# Reshaping a nanobody interface with a SmpA/OmlA domain-containing lipoprotein

The target is a lipoprotein SmpA/OmlA domain-containing protein, with this sequence: MLSRCDLIKGAAVALLILSTQGAWAQETKMNLFKIVTIKDEIVVGLSAEELQALGGNDASAVAHALAQKGDLSVWQYNVHRGPNGELQQAPTAKIGLLASASLRVEPYTTPYKIVPHP

The starting binder is a nanobody (VHH): QVQLVESGGGLVQSGDSLRLSCTASGRSISNYLLGWYRQAPGKRRELVADIESSGTTYYADSVKGRFTISRDNTKDTVYLQMNSLKPEDTAVYYCNAINRSTGKEYWGKGTQVTVSS

Folding the sequences together gives this model.
């Protein structure tokens, strides 16, 4: 399914395989967090780069940024059956989180393959 | 807490149809990935089909075109319509529910389906 010259700036490489942006482009690592409110809990995902833009690398950075800014736009991550038949934790919607005194941000670990958001 | 109870299993002949039902209690299943797995004697449990809350379905290759999964969120029930049954479909069929947001997984106790040649 992957287009080679693809979604990102395709990389011209000396390699015979489908790397984008250059030889052996590193896969984006996603960090998952559970957002706990009074009524429910959901999972969101941020890259290391997105976390750095919030001033850190962990759940505290997300919580602090949310409190300071009042809201954050993040990708919600849900469990679904991927195209190869494997369960995945994958981005399903970009959502707005609103700051609330009762909202907590916790780290989250999934047994499923994590799919980077767009 | 989600409890899953399967029904509709039985003994049928090759070529027959059966409809399995699985009813959830304890919580609404609207936010769940619902599925059917099966396990034949001496084999690993395998996915048969699942259906997302949106209605998107996935089927194992061995059942495509013969089985249809559906869900009714108002009754907290998932169904498996099994047509053109073959002896190799003989197994215990298990209902499965996965909370999409947390990954928490629940299983039913299973219902036996036996297809005689």

Residues are numbered sequentially along each chain, without an antibody numbering scheme. All structures and binding effects described here are computed, and none has been measured.

The site consists mainly of target strands, including K34, E41, V43, the stretch from Q76 to R81, G85, L87 and Q89, with loop residues Y108, P111 and Y112 alongside. In the starting model, the binder's Y37, L47, D50 and Y58 gather around target R81, and its E52 hydrogen-bonds to target H80. The binder's CDR3 loop runs past target N78 and V79 and reaches Y108.

Each mutant is built from, and compared with, the best design so far, called the parent sequence.

## The CDRs around target V79 and R81

The first mutant carries I98→D in CDR3, where the binder's isoleucine packs against target V79. The replacement is predicted to be strongly deleterious, and no reliable bound arrangement emerges. Aspartate probably suits this spot poorly because its charge would have to give up water to lie against a nonpolar valine.

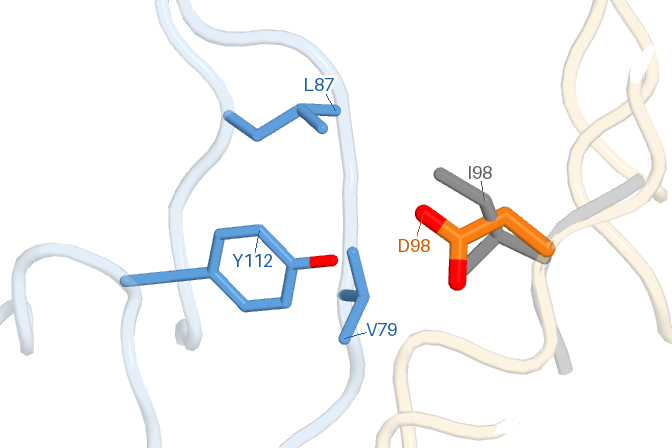
I98→D, laid onto the parent's pose near target V79, L87 and Y112, with the old side chain gray, the new one orange and target residues blue. Only one of the repeated predictions is pictured each time, with dashes for its possible hydrogen bonds; the discussion ignores those that don't recur across predictions.

In CDR2, Y58→W replaces a tyrosine that rests on target R81 and G85. The predicted effect is negative, and the mutant's position on the target is uncertain. Tryptophan is still aromatic, but its larger ring system may not fit where tyrosine lies close against the target.

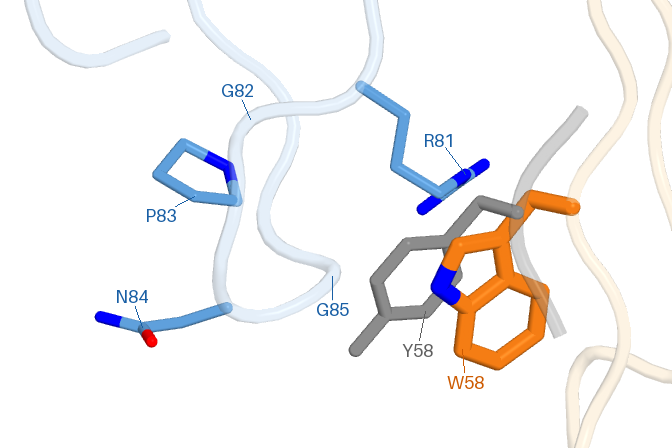
Y58→W beside target R81, G82, P83, N84 and G85.

S101→R lengthens a CDR3 serine that only grazes target E41, I42, V43, Q76, N78 and Q89. This is predicted to be neutral, so the serine stays. The arginine forms a salt bridge with target D40, packs against I42 and makes a backbone hydrogen bond with V43. The cost of desolvating and immobilizing a long, charged side chain may cancel what these contacts offer.

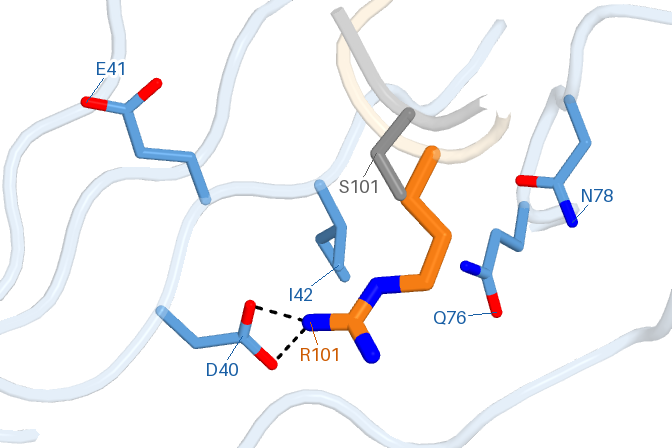
S101→R among target D40, E41, I42, Q76 and N78.

The next mutant, L33→D, alters a CDR1 leucine in light contact with target R81 and L87. It is predicted to be deleterious, with no dependable model of the complex. Although aspartate can pair with arginine, the result suggests that a nonpolar side chain is more useful here than another charge near R81.

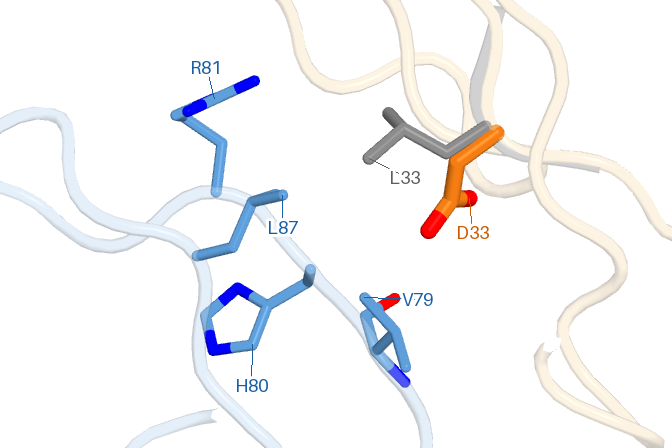
L33→D, laid onto the parent's pose near target V79, H80, R81 and L87.

## CDR3 from target E41 to Y112

T102→I changes a binder threonine whose contact is a backbone hydrogen bond to target Y108. The predicted effect is strongly positive, and this mutant becomes the parent sequence. Isoleucine keeps that bond and packs against target E41, I42 and V43, although binder D50 loses its packing on R81. Both side chains branch at the beta carbon, so the replacement plausibly preserves the loop's shape while adding nonpolar surface against the target strand.

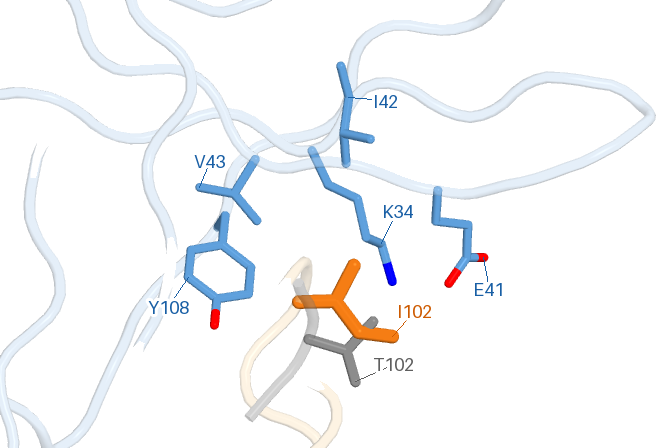
T102→I with target K34, E41, I42, V43 and Y108.

With I102 in place, I98→L exchanges the isoleucine on target V79 for its isomer. The mutant is predicted to be strongly deleterious. Leucine packs against both V79 and Y112, and binder E105 gains a hydrogen bond to Y112, but binder Y37 loses its bond to R81. The different branching may shift how the nanobody sits, so that local gains come at a cost elsewhere.

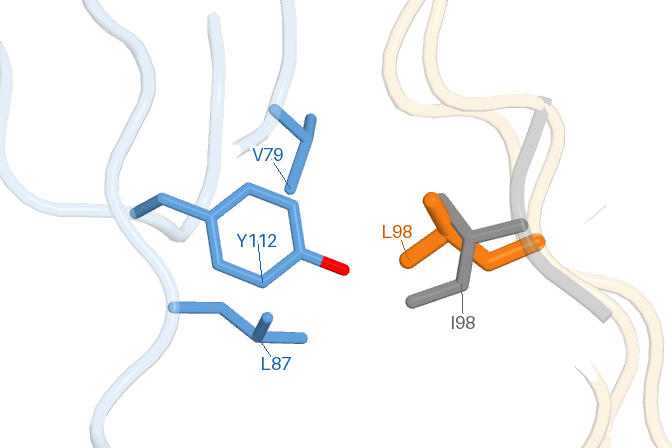
I98→L near target V79, L87 and Y112.

## CDR2 and CDR3 in combination

One mutant combines E52→L, S101→D and I102→D. In the parent sequence, E52 only brushes target H80 and R81, S101 shares a backbone hydrogen bond with V43, and I102 packs on E41 to V43 while bonding to Y108. The predicted effect is strongly negative, and no convincing complex is found. Removing the isoleucine and placing new acids near target E41 is a plausible cause, but the replacements cannot be judged separately.

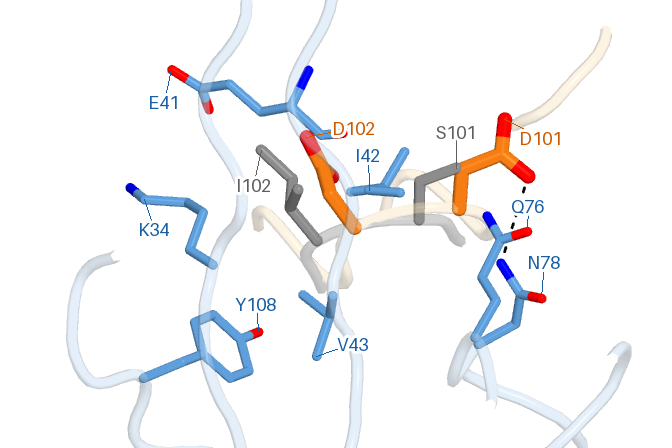
S101→D and I102→D near target K34, E41, I42, V43, Q76, N78 and Y108.

Another joins Y58→K, S101→G and I102→F, altering the tyrosine on target R81 and G85, the serine paired with V43 and the isoleucine on E41 to V43. Together they are predicted to be strongly deleterious, leaving the binding geometry unresolved. Lysine could repel R81, glycine could loosen the loop, and phenylalanine could be too bulky. Any of these might contribute.

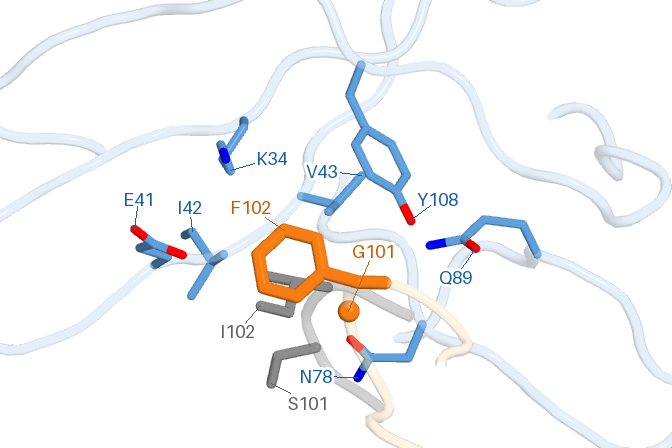
I102→F and S101→G near target K34, E41, I42, V43, N78, Q89 and Y108.

E52→R, S101→R and E105→L come next. The binder's glutamates make only faint contact, E52 with target H80 and R81 and E105 with Y112, while S101 bonds to the V43 backbone. Here too the predicted effect is strongly negative, without a trustworthy pose. S101→R alone was neutral in an earlier parent, which casts some suspicion on the other replacements, particularly a new positive charge near target R81.

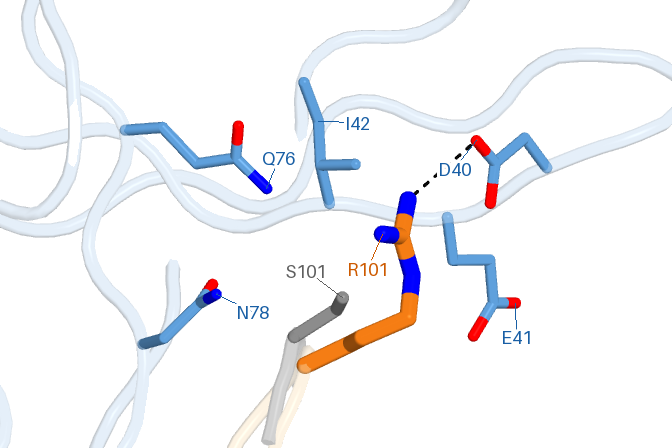
S101→R near target D40, E41, I42, Q76 and N78.

## CDR3 and CDR1 beside target Y112 and V79

G103→F adds a ring where the binder's glycine skims target V79, Y108 and Y112. The replacement is predicted to be neutral and is not retained. Phenylalanine packs against P111 and Y112 and makes a backbone hydrogen bond to Y108, while binder D50, E52 and R100 gain contacts with target R81, H80 and N78, respectively. However, binder I102 loses its packing on I42 and V43 and its own bond to Y108. The ring appears to trade one set of contacts for another.

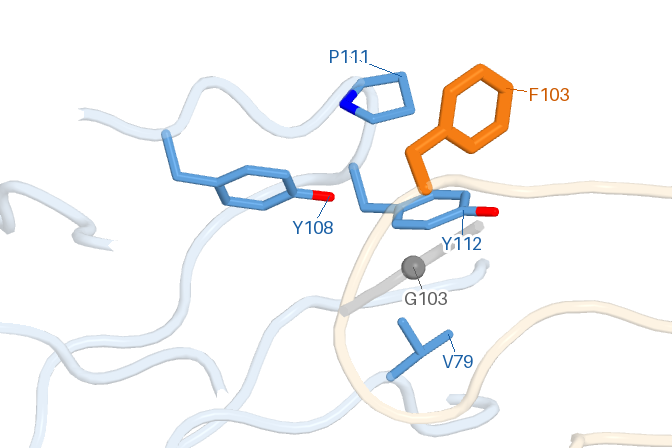
G103→F beside target V79, Y108, P111 and Y112.

The following mutant carries L33→I, R100→Q and G103→A. Beforehand, L33 just reaches target L87, R100 hydrogen-bonds to the V79 backbone, and G103 lies loosely by V79, Y108 and Y112. The combination is predicted to be beneficial and becomes the parent sequence. I33 now packs on V79, Q100 preserves the bonds to the V79 backbone, and A103 packs on Y112. Binder E52 also regains its hydrogen bond to H80. Modest nonpolar additions may fill gaps without displacing I102, though no single replacement can be given the credit.

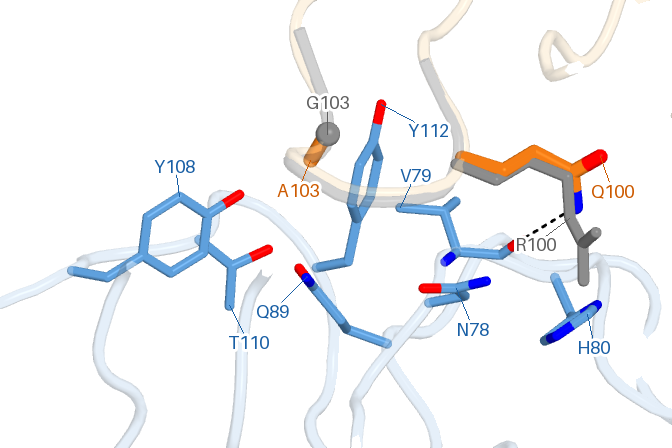
R100→Q and G103→A with target N78, V79, H80, Q89, Y108, T110 and Y112.

I98→L is tested in this new background, where the isoleucine makes only glancing contact with target V79, L87 and Y112. The predicted effect is negative, though less severe than before. Leucine again packs on V79 and Y112, so the contacts do not explain the loss. Since both leucine and aspartate fare worse, isoleucine's beta-branched shape may help support CDR3 itself.

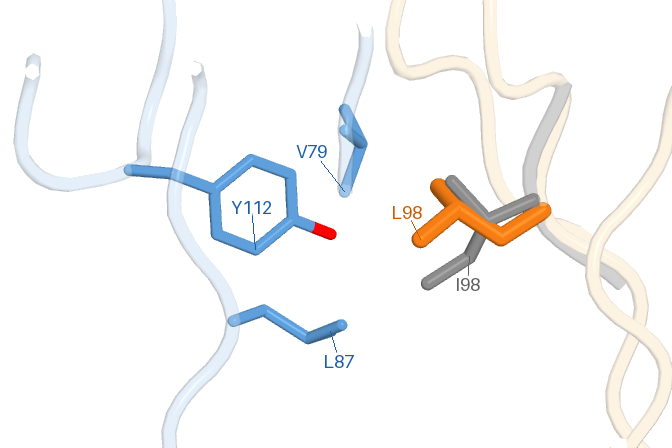
I98→L in the I33, Q100 and A103 background, near target V79, L87 and Y112.

K104→D reverses the charge of a CDR3 residue that has no persistent contact with the target. It is predicted to be beneficial, and the aspartate joins the parent sequence. D104 makes no lasting contact either, but binder S101 gains a backbone hydrogen bond to target Q89. The effect is presumably indirect, perhaps through loop conformation or longer-range electrostatics.

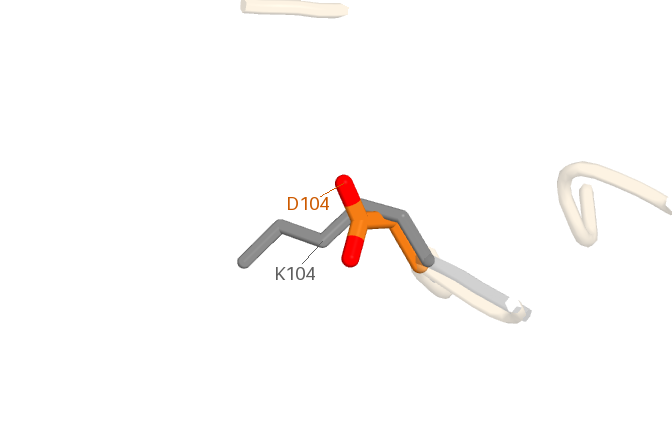
K104→D, with no target residue close enough to be drawn.

I33→V shortens the CDR1 side chain that packs on target V79. The prediction is neutral, and I33 remains. Valine scarcely reaches V79, but binder I98 now packs against it, which suggests that these positions can share the job of covering the target's valine.

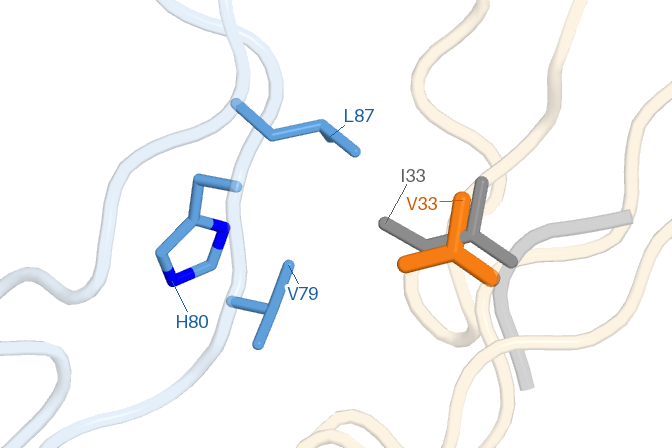
I33→V near target V79, H80 and L87.

## CDR3 along the target strands and CDR2 at R81

N99→H replaces a binder asparagine in marginal contact with target V79. The replacement is predicted to be neutral and is left behind. Histidine only grazes D40, E41 and V79. Binder S101 gains packing on I42 and a hydrogen bond to N78, while Q100 loses a bond to the V79 backbone, so the small rearrangements may offset each other.

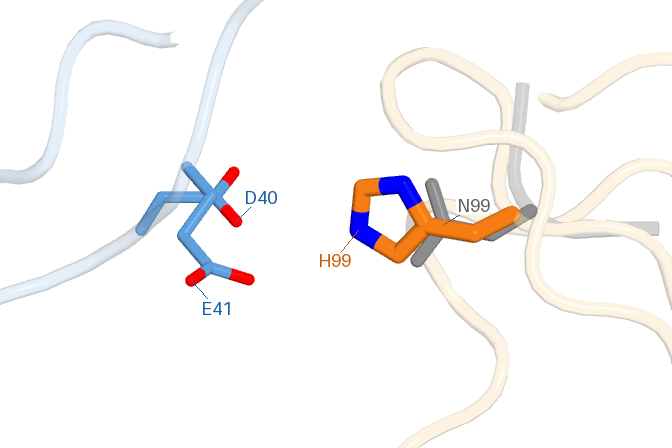
N99→H near target D40 and E41.

D50→R, S101→N and A103→T alter, respectively, the aspartate that packs and forms a salt bridge with target R81, the serine bonded to Q89 and the alanine on Y112. This mutant is predicted to be strongly deleterious, and it cannot be placed on the target with confidence. Turning a salt bridge into a pair of like charges is the most obvious suspect, although the other replacements may add to the loss.

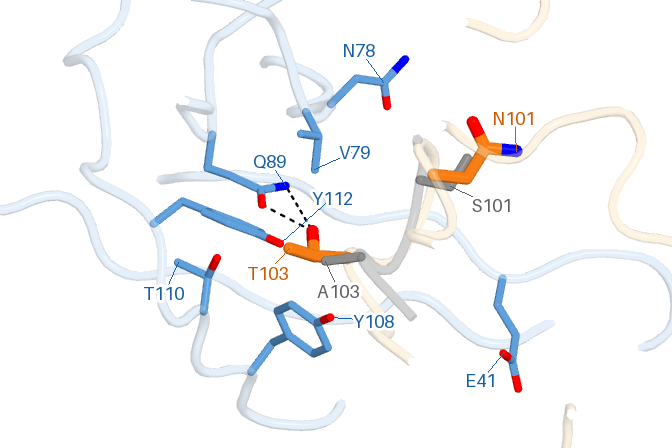
A103→T and S101→N near target E41, N78, V79, Q89, Y108, T110 and Y112.

## The whole interface

The best design overall carries L33→I, R100→Q, T102→I, G103→A and K104→D. It is predicted to bind far better than the starting nanobody, and its interface is modelled with confidence. Its sequence is: QVQLVESGGGLVQSGDSLRLSCTASGRSISNYILGWYRQAPGKRRELVADIESSGTTYYADSVKGRFTISRDNTKDTVYLQMNSLKPEDTAVYYCNAINQSIADEYWGKGTQVTVSS

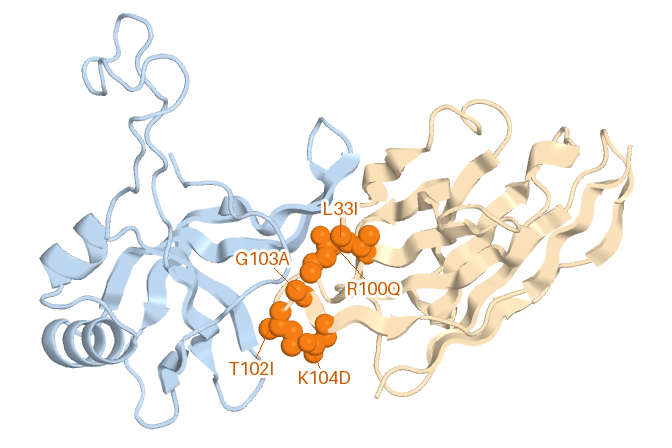
The final complex, with the target pale blue, the binder pale orange and side chains that differ from the start shown as orange spheres.

The predictions favor keeping the binder's arrangement around target R81: a hydrogen bond from Y37, packing from L47 and Y58, and an acid at position 50. Binder E52 adds hydrogen bonds to target H80 and the R81 backbone. Tryptophan at 58 is disfavored. So are the mutants with positive residues at 50, 52 or 58, although each also carries other replacements.

Around target V79, the models favor branched nonpolar side chains: isoleucine or valine at binder position 33, and isoleucine at 98. Aspartate is best avoided at both, as is leucine at 98. Position 100 holds the V79 backbone with either arginine or glutamine.

The clearest predicted gain comes from isoleucine at 102, which in the final model packs on target K34 and E41 and keeps its backbone bond to Y108. A small alanine at 103 suffices to reach Y112, and aspartate is favored over lysine at 104 despite lying outside the contact surface. Larger residues tried singly at 99, 101 and 103 bring no predicted advantage. Overall, the predictions favor well-fitted nonpolar packing along CDR3 that leaves the polar contacts around target R81 intact.